# Designing a minibinder for a NERD domain-containing protein

How can a small protein grip a surface that is partly greasy and partly charged? The target, a NERD domain-containing protein from Propionibacteriaceae, offers an arginine-rich loop beside a helical patch of leucine and alanine bordered by charged residues. A binder must cover the nonpolar atoms while compensating polar groups for the water it displaces.

Target sequence: MGRFLLAVFDDPQSTRAWSVGAEGERMLSEMLASMAGDSLRVLHDRRIPRSRANIDHLAVCPTGVVVVDAKRYRNARPTLRVEGGLIRPRVESLIVGGRDRSALVTGMQKQVALVRAALADRPEVPVRGVLCFVDADWPLIGGSFAINDVAVVWPKKLKAMLTEPGPLDEAQLADLQWELHEAFPRARG

Starting binder, 84 residues: NNNDDDDDDGGFTEEEREERDELLDQLQNFLIALLALEAYAPARMFFRLFMGAMDKGDLQAMRIIVATARAVVEQLQAEKAAQQ

The two are predicted to dock like this:
Amino acid sequence: MGRFLLAVFDDPQSTRAWSVGAEGERMLSEMLASMAGDSLRVLHDRRIPRSRANIDHLAVCPTGVVVVDAKRYRNARPTLRVEGGLIRPRVESLIVGGRDRSALVTGMQKQVALVRAALADRPEVPVRGVLCFVDADWPLIGGSFAINDVAVVWPKKLKAMLTEPGPLDEAQLADLQWELHEAFPRARG
Amino acid sequence: NNNDDDDDDGGFTEEEREERDELLDQLQNFLIALLALEAYAPARMFFRLFMGAMDKGDLQAMRIIVATARAVVEQLQAEKAAQQ
């Protein structure tokens, strides 16, 4: 089961209340697959050594490379908590449904470091990490934020980010996709 | 087995798998430090060596790579501190 690609990901279903459990992650995979083309290249389910943090998705878009990890915390709102910054060092924490989930941010930073290292010959190409909360409580205004350079977003916001115009052309996207395919083989192959 | 063509960790004990996971975690931390120091060539080198050791199931190579990355990070951090 896991992270299967399905052919159809329609806009109305990205906002529907019939999203159940594991289907949130499947809907994200379907959304990315439906967007894939000349202006967005996607690699799914990339193998990293036996860690719990397989790279769910690598998206290559005009603004750079985006490492995407889908997180499901049903009906919980991710928020940013900031402490210190005067006498004690500033500390940013990810709170999801009242619980500290900052380990998710650390995990994404580690995945970004692997991708950045794989693309060290291309330091001008940005590499960003995204935690996409697929079943989180949807705020009416605002909601997305960044913590330690990791973006915390919902599927609709991610879609908007991946379609932003940028300096990379279609040939560069294809070249980056190929480099990432070589660096991170499919998890079963 | 769940769709693995070959058992990539065949021959590893549970303790060896745990060590491999810890070594990867340490490598990732050193890569973060190297990239913050703009040491891109070392970061790429350690990434490629470690991924190659993973493909071969070579736990001793993983240990050596991580120990070497640690030493390089410490050297570069000491050099940066001395320039302040």

All structures and binding effects described here are computed, not measured. Each candidate is compared with the template, the best design so far. Substitutions always refer to the binder.

## 1. L24F/N29T

Should L24F/N29T be carried forward? In binder helix 1, L24 grazes target S51 and N29 grazes target K110.

Result: No; it is predicted to weaken binding. F24 gains packing against target I48, A53 and L114, while T29 remains peripheral. These contacts do not explain the loss, and neither substitution is tested alone.

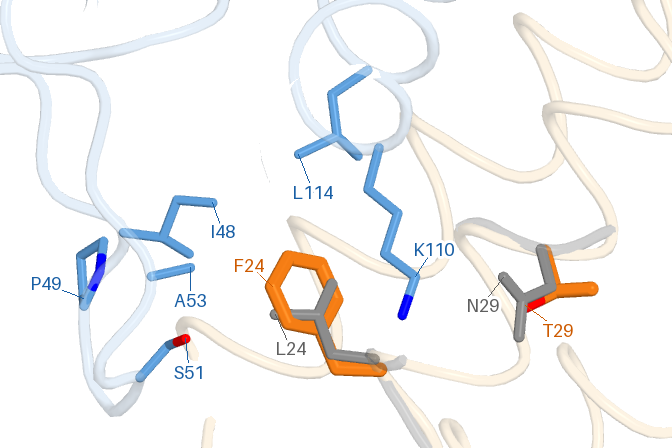
L24F/N29T near target I48, S51, A53, K110 and L114, with old side chains gray, new ones orange and target residues blue. Only one of the repeated predictions is pictured each time, with dashes for its possible hydrogen bonds; the text follows the consensus of the predictions, so the two can differ.

## 2. R20Q/L24I

Is R20Q/L24I expected to make the binder hold the target better? In helix 1, R20 rests against target R50 despite their like charges, and L24 just reaches target S51.

Result: No, predicted binding is much worse. The model cannot place this candidate reliably. Shortening residue 20 may sacrifice packing, and β-branched isoleucine may suit the helix less well.

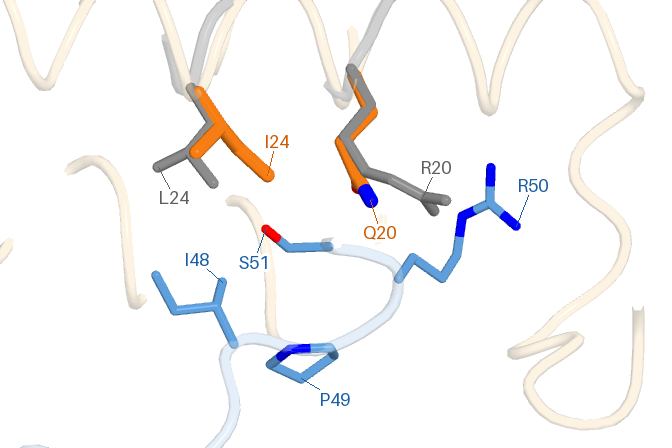
R20Q/L24I beside target I48, P49, R50 and S51.

## 3. L24H/Y40N

Is L24H/Y40N better, worse or equivalent? Binder L24 lightly touches target S51, and Y40, in helix 2, lightly touches target A120.

Result: A far worse binder is predicted, with no dependable binding geometry. Both substitutions reduce hydrophobic surface, which could matter to the interface or to the binder's own fold.

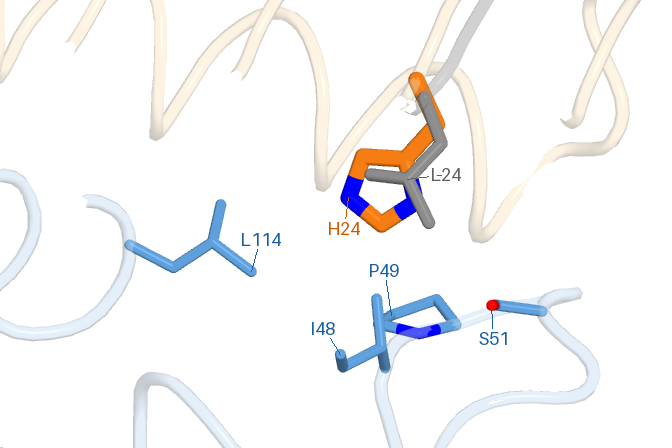
L24H near target I48, P49, S51 and L114.

## 4. D25E/I32P/R44P

Is predicted binding tighter, looser or the same with D25E/I32P/R44P? In helix 1, D25 forms a salt bridge with target K110, and I32 lies against target Q109 and K110. In helix 2, R44 contacts target A120 and pairs with target D121.

Result: Much looser, by prediction, and the candidate's position on the target is uncertain. Proline lacks the backbone NH that helical hydrogen bonding needs, so placing one in each helix probably distorts the binder.

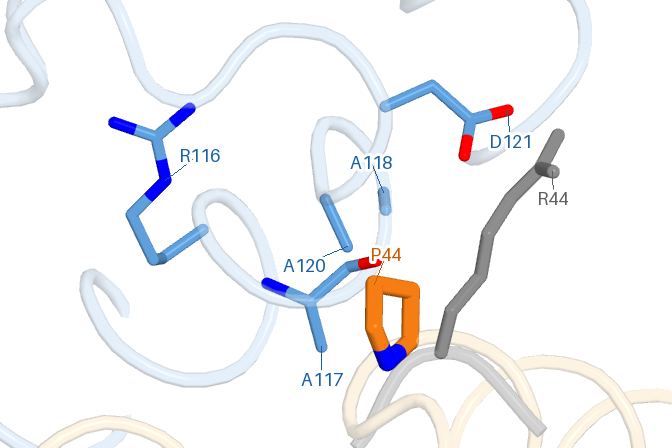
R44P, overlaid on the earlier design's pose, near target R116, A117, A120 and D121.

## 5. R44K/D55E

Does R44K/D55E deserve a place in the next round? In helix 2, R44 touches target A120 and forms a salt bridge with target D121, while D55 has no lasting target contact.

Result: Yes; it is expected to strengthen binding and becomes the template. K44 preserves arginine's contacts. E55 meets target P49, and its backbone hydrogen-bonds to target R50. Binder Y40 settles against target A120, while binder I32 leaves target Q109. The added grip on the loop may help, though the substitutions' effects cannot be separated.

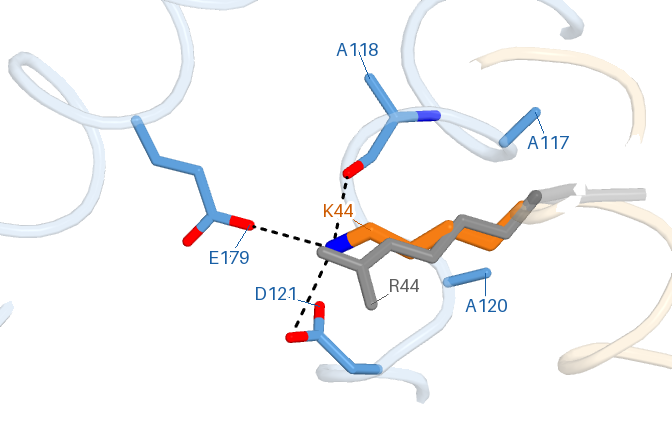
R44K near target A120, D121 and E179.

## 6. K44E

Does K44E improve predicted binding? The template's K44 lies against target A120 and pairs with target D121.

Result: No, computed binding falls sharply. E44 still touches A120, but the salt bridge disappears, as does binder Y40's packing on A120. New contacts from binder I32 to target Q109 and binder R48 to the target A118 backbone do not compensate. Placing a negative charge near D121 is the likely cause.

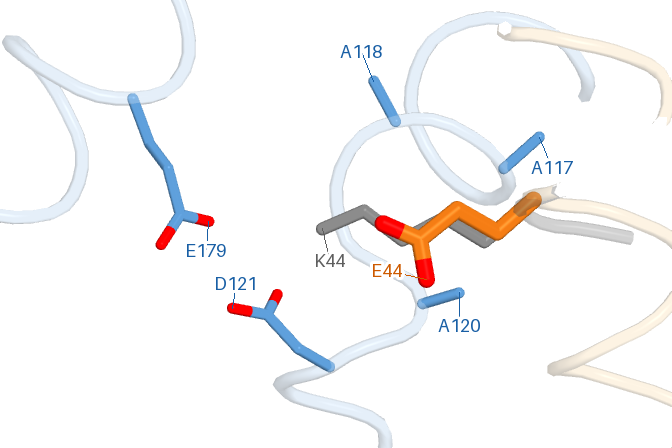
K44E near target A120, D121 and E179.

## 7. F47V

Does F47V give a better, worse or equivalent binder in the prediction? F47, in helix 2, nestles among target L114, A117, A118, A183 and F184.

Result: A much worse one, according to the model. V47 reaches only A117, and binder Y40 loses contact with target P123. Valine is hydrophobic but apparently too small to fill this site.

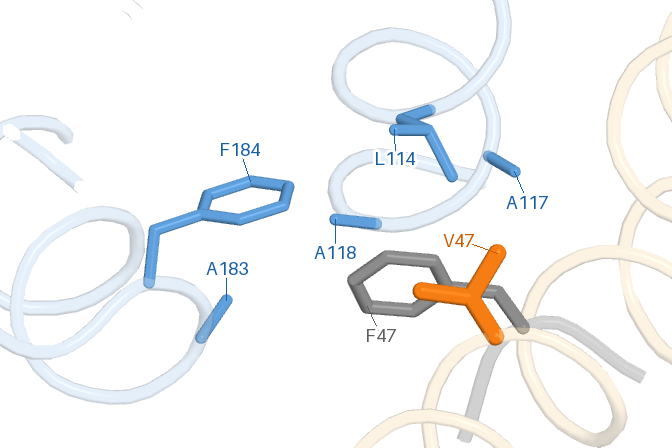
F47V among target L114, A117, A118, A183 and F184.

## 8. R20Y

What is the computed verdict on R20Y: tighter, looser or the same? Binder R20 packs against target R50 and hydrogen-bonds to its backbone.

Result: Tighter in the prediction, making this the template. Y20 gives up the hydrogen bond but keeps the packing, and binder F12 also meets R50. An aromatic ring may suit this spot because it can lie against arginine without charge repulsion.

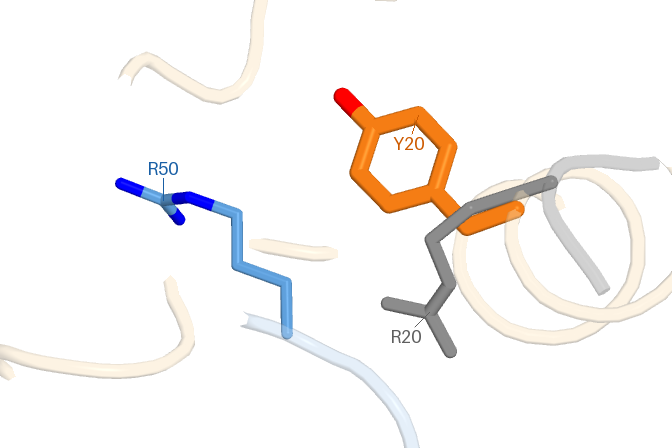
R20Y beside target R50.

## 9. Y20R/D21E/A36S

Should Y20R/D21E/A36S advance? In helix 1, Y20 rests on target R50, D21 hydrogen-bonds to target S51, and A36 makes no steady target contact.

Result: Yes; predicted binding improves, and this candidate becomes the template. R20 regains its hydrogen bond to the R50 backbone, along with the nearby like charge. E21 keeps its bond to S51, packs against S51 and target R52, and hydrogen-bonds to the R52 backbone. S36 stays clear of the target.

Binder D9 gains a salt bridge with R50, while binder F12 leaves R50 and binder M54 leaves target I48. Since tyrosine previously outperformed arginine, glutamate's longer reach is a plausible source of the gain, but it is not tested alone.

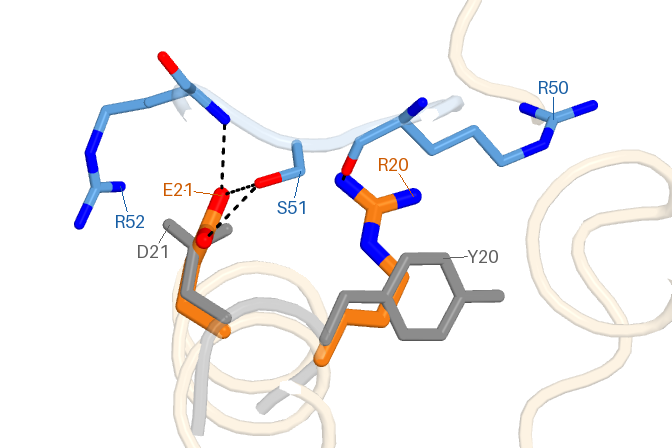
D21E and Y20R beside target R50, S51 and R52.

## 10. R20A/E55Q

Is R20A/E55Q predicted to make binding stronger? Binder R20 packs on target R50 and bonds to its backbone. Binder E55 touches target P49 and uses its own backbone to bond to R50.

Result: No, modelled binding drops. Q55 keeps glutamate's contacts, but A20 loses touch with the target. Binder D9 loses its salt bridge, binder D8 and F12 engage R50, and binder R17 approaches the like-charged target R52. Lost packing at position 20 may be responsible, although removing the charge at 55 could contribute.

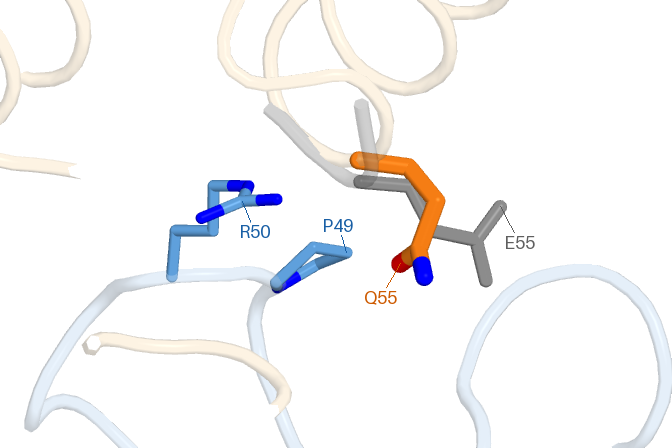
E55Q beside target P49 and R50.

## 11. N1H/Y40F/G57R

How does N1H/Y40F/G57R compare: better, worse or equivalent? Binder N1, at the chain's start, has no stable target contact. Y40 packs against target A120 and P123, and loop residue G57 brushes target R50.

Result: Far worse binding is predicted. H1 remains unengaged, and F40 retains only P123. R57 presses a positive charge against R50, and binder M54 and E55 lose their backbone hydrogen bonds to that residue. Repulsion or the loss of glycine's flexibility may unsettle this region, though Y40F could share the blame.

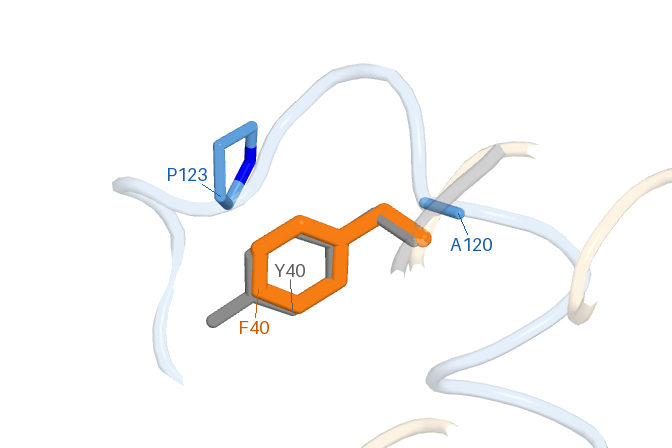
Y40F beside target A120 and P123.

## 12. L35N/F47E/M54V

Is modelled binding tighter, looser or unchanged with L35N/F47E/M54V? In helix 1, L35 contacts target A113 and R116. In helix 2, F47 fills the patch around target L114 and F184, while M54 touches target P49 and bonds through its backbone to target R50.

Result: Much looser, as computed, with no trustworthy model of the complex. Polar and charged groups probably fit poorly where leucine and phenylalanine were, consistent with the cost of F47V.

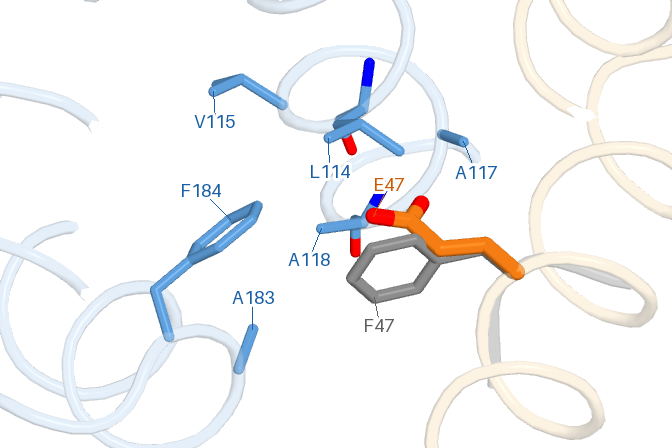
F47E, overlaid on the earlier design's pose, among target L114, A117, A118, A183 and F184.

## 13. R48K

Is R48K worth taking forward? R48, in helix 2, has no persistent target contact.

Result: It is optional; predicted binding is about the same, and the template keeps R48. K48 also stays off the target, so this charge-preserving substitution probably changes little.

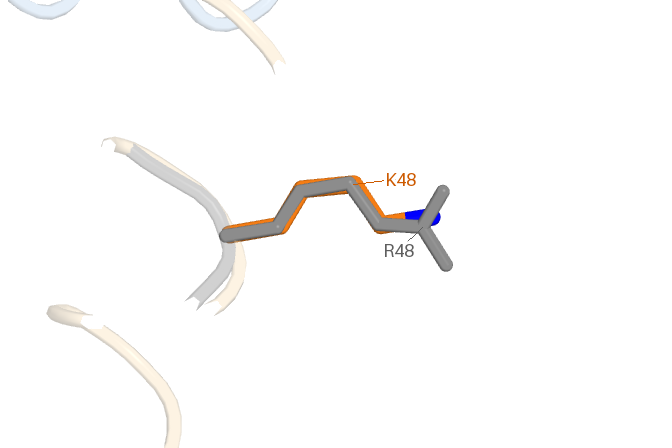
R48K, with no target residue close enough to be drawn.

## 14. E21Y

Is E21Y predicted to help the binder hold on? Binder E21 packs against target S51 and R52, hydrogen-bonding to S51 and the R52 backbone.

Result: No, binding is expected to be much weaker. Y21 keeps the packing but loses the hydrogen bonds, and binder R20 loses its bond to the target R50 backbone. This positive loop appears to prefer a hydrogen-bonding carboxylate here.

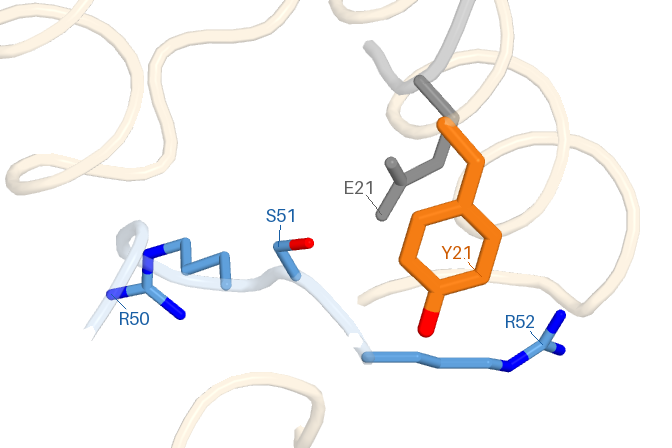
E21Y beside target R50, S51 and R52.

## 15. L24Y/Q28M/E55Q

Is the L24Y/Q28M/E55Q binder expected to be better, worse or equivalent? Binder L24 now contacts target I48. Q28, also in helix 1, lies against target K110 and L114 and hydrogen-bonds to the K110 backbone. E55 engages target P49 and R50.

Result: Much worse, by prediction. Y24 adds contact with target A53, and Q55 preserves glutamate's contacts. M28 keeps the packing but loses the hydrogen bond. Packing on target S51 passes from binder E21 to binder M54. The missing bond, the bulkier ring or the lost charge could each contribute.

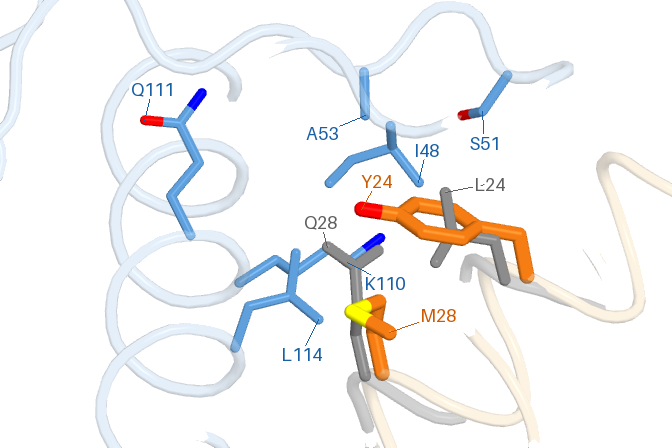
Q28M and L24Y near target I48, S51, A53, K110 and L114.

## What this target wants

The best design is candidate 9, which carries D21E/A36S/R44K/D55E relative to the start. Its predicted binding is far better than the starting binder's, and its interface is modelled with confidence.

Final sequence: NNNDDDDDDGGFTEEEREEREELLDQLQNFLIALLSLEAYAPAKMFFRLFMGAMEKGDLQAMRIIVATARAVVEQLQAEKAAQQ

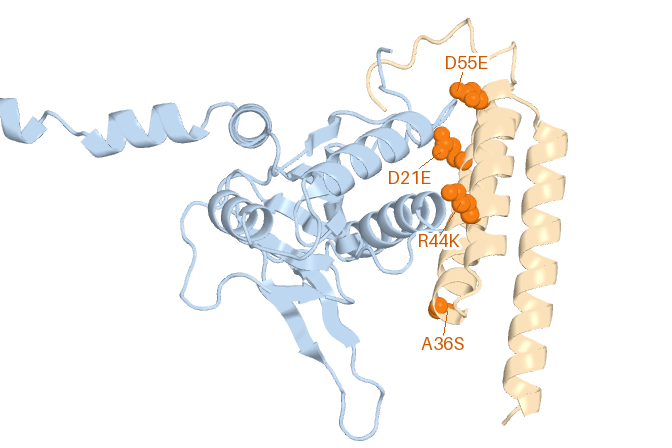
The final complex, with the target pale blue, the binder pale orange and side chains that differ from the start shown as orange spheres.

Single substitutions give the clearest guidance. The predictions favor a large hydrophobic ring at binder position 47, against target L114, A117, A118, A183 and F184. They favor a positive charge at 44, where the final lysine pairs with target D121 and E179, and a hydrogen-bonding glutamate at 21, facing target S51 and R52. Position 20 seems to need enough bulk to pack on target R50, with tyrosine beating arginine in the only direct comparison.

Other preferences are less certain. Binder L31, I32, L35 and Y40 cover the target helix and the loop after it, while binder D25 and Q28 make polar contacts with target K110. Binder L24, M51, M54 and E55 pack around target I48 and P49. Target R50 is held by binder D9 and the backbones of binder M54 and E55.

The predictions argue against shrinking F47, making position 44 negative or putting tyrosine at 21. More tentatively, they disfavor helical prolines, arginine at 57, polar replacements for hydrophobic contacts and substitutions at L24, where even added packing comes with weaker predicted binding.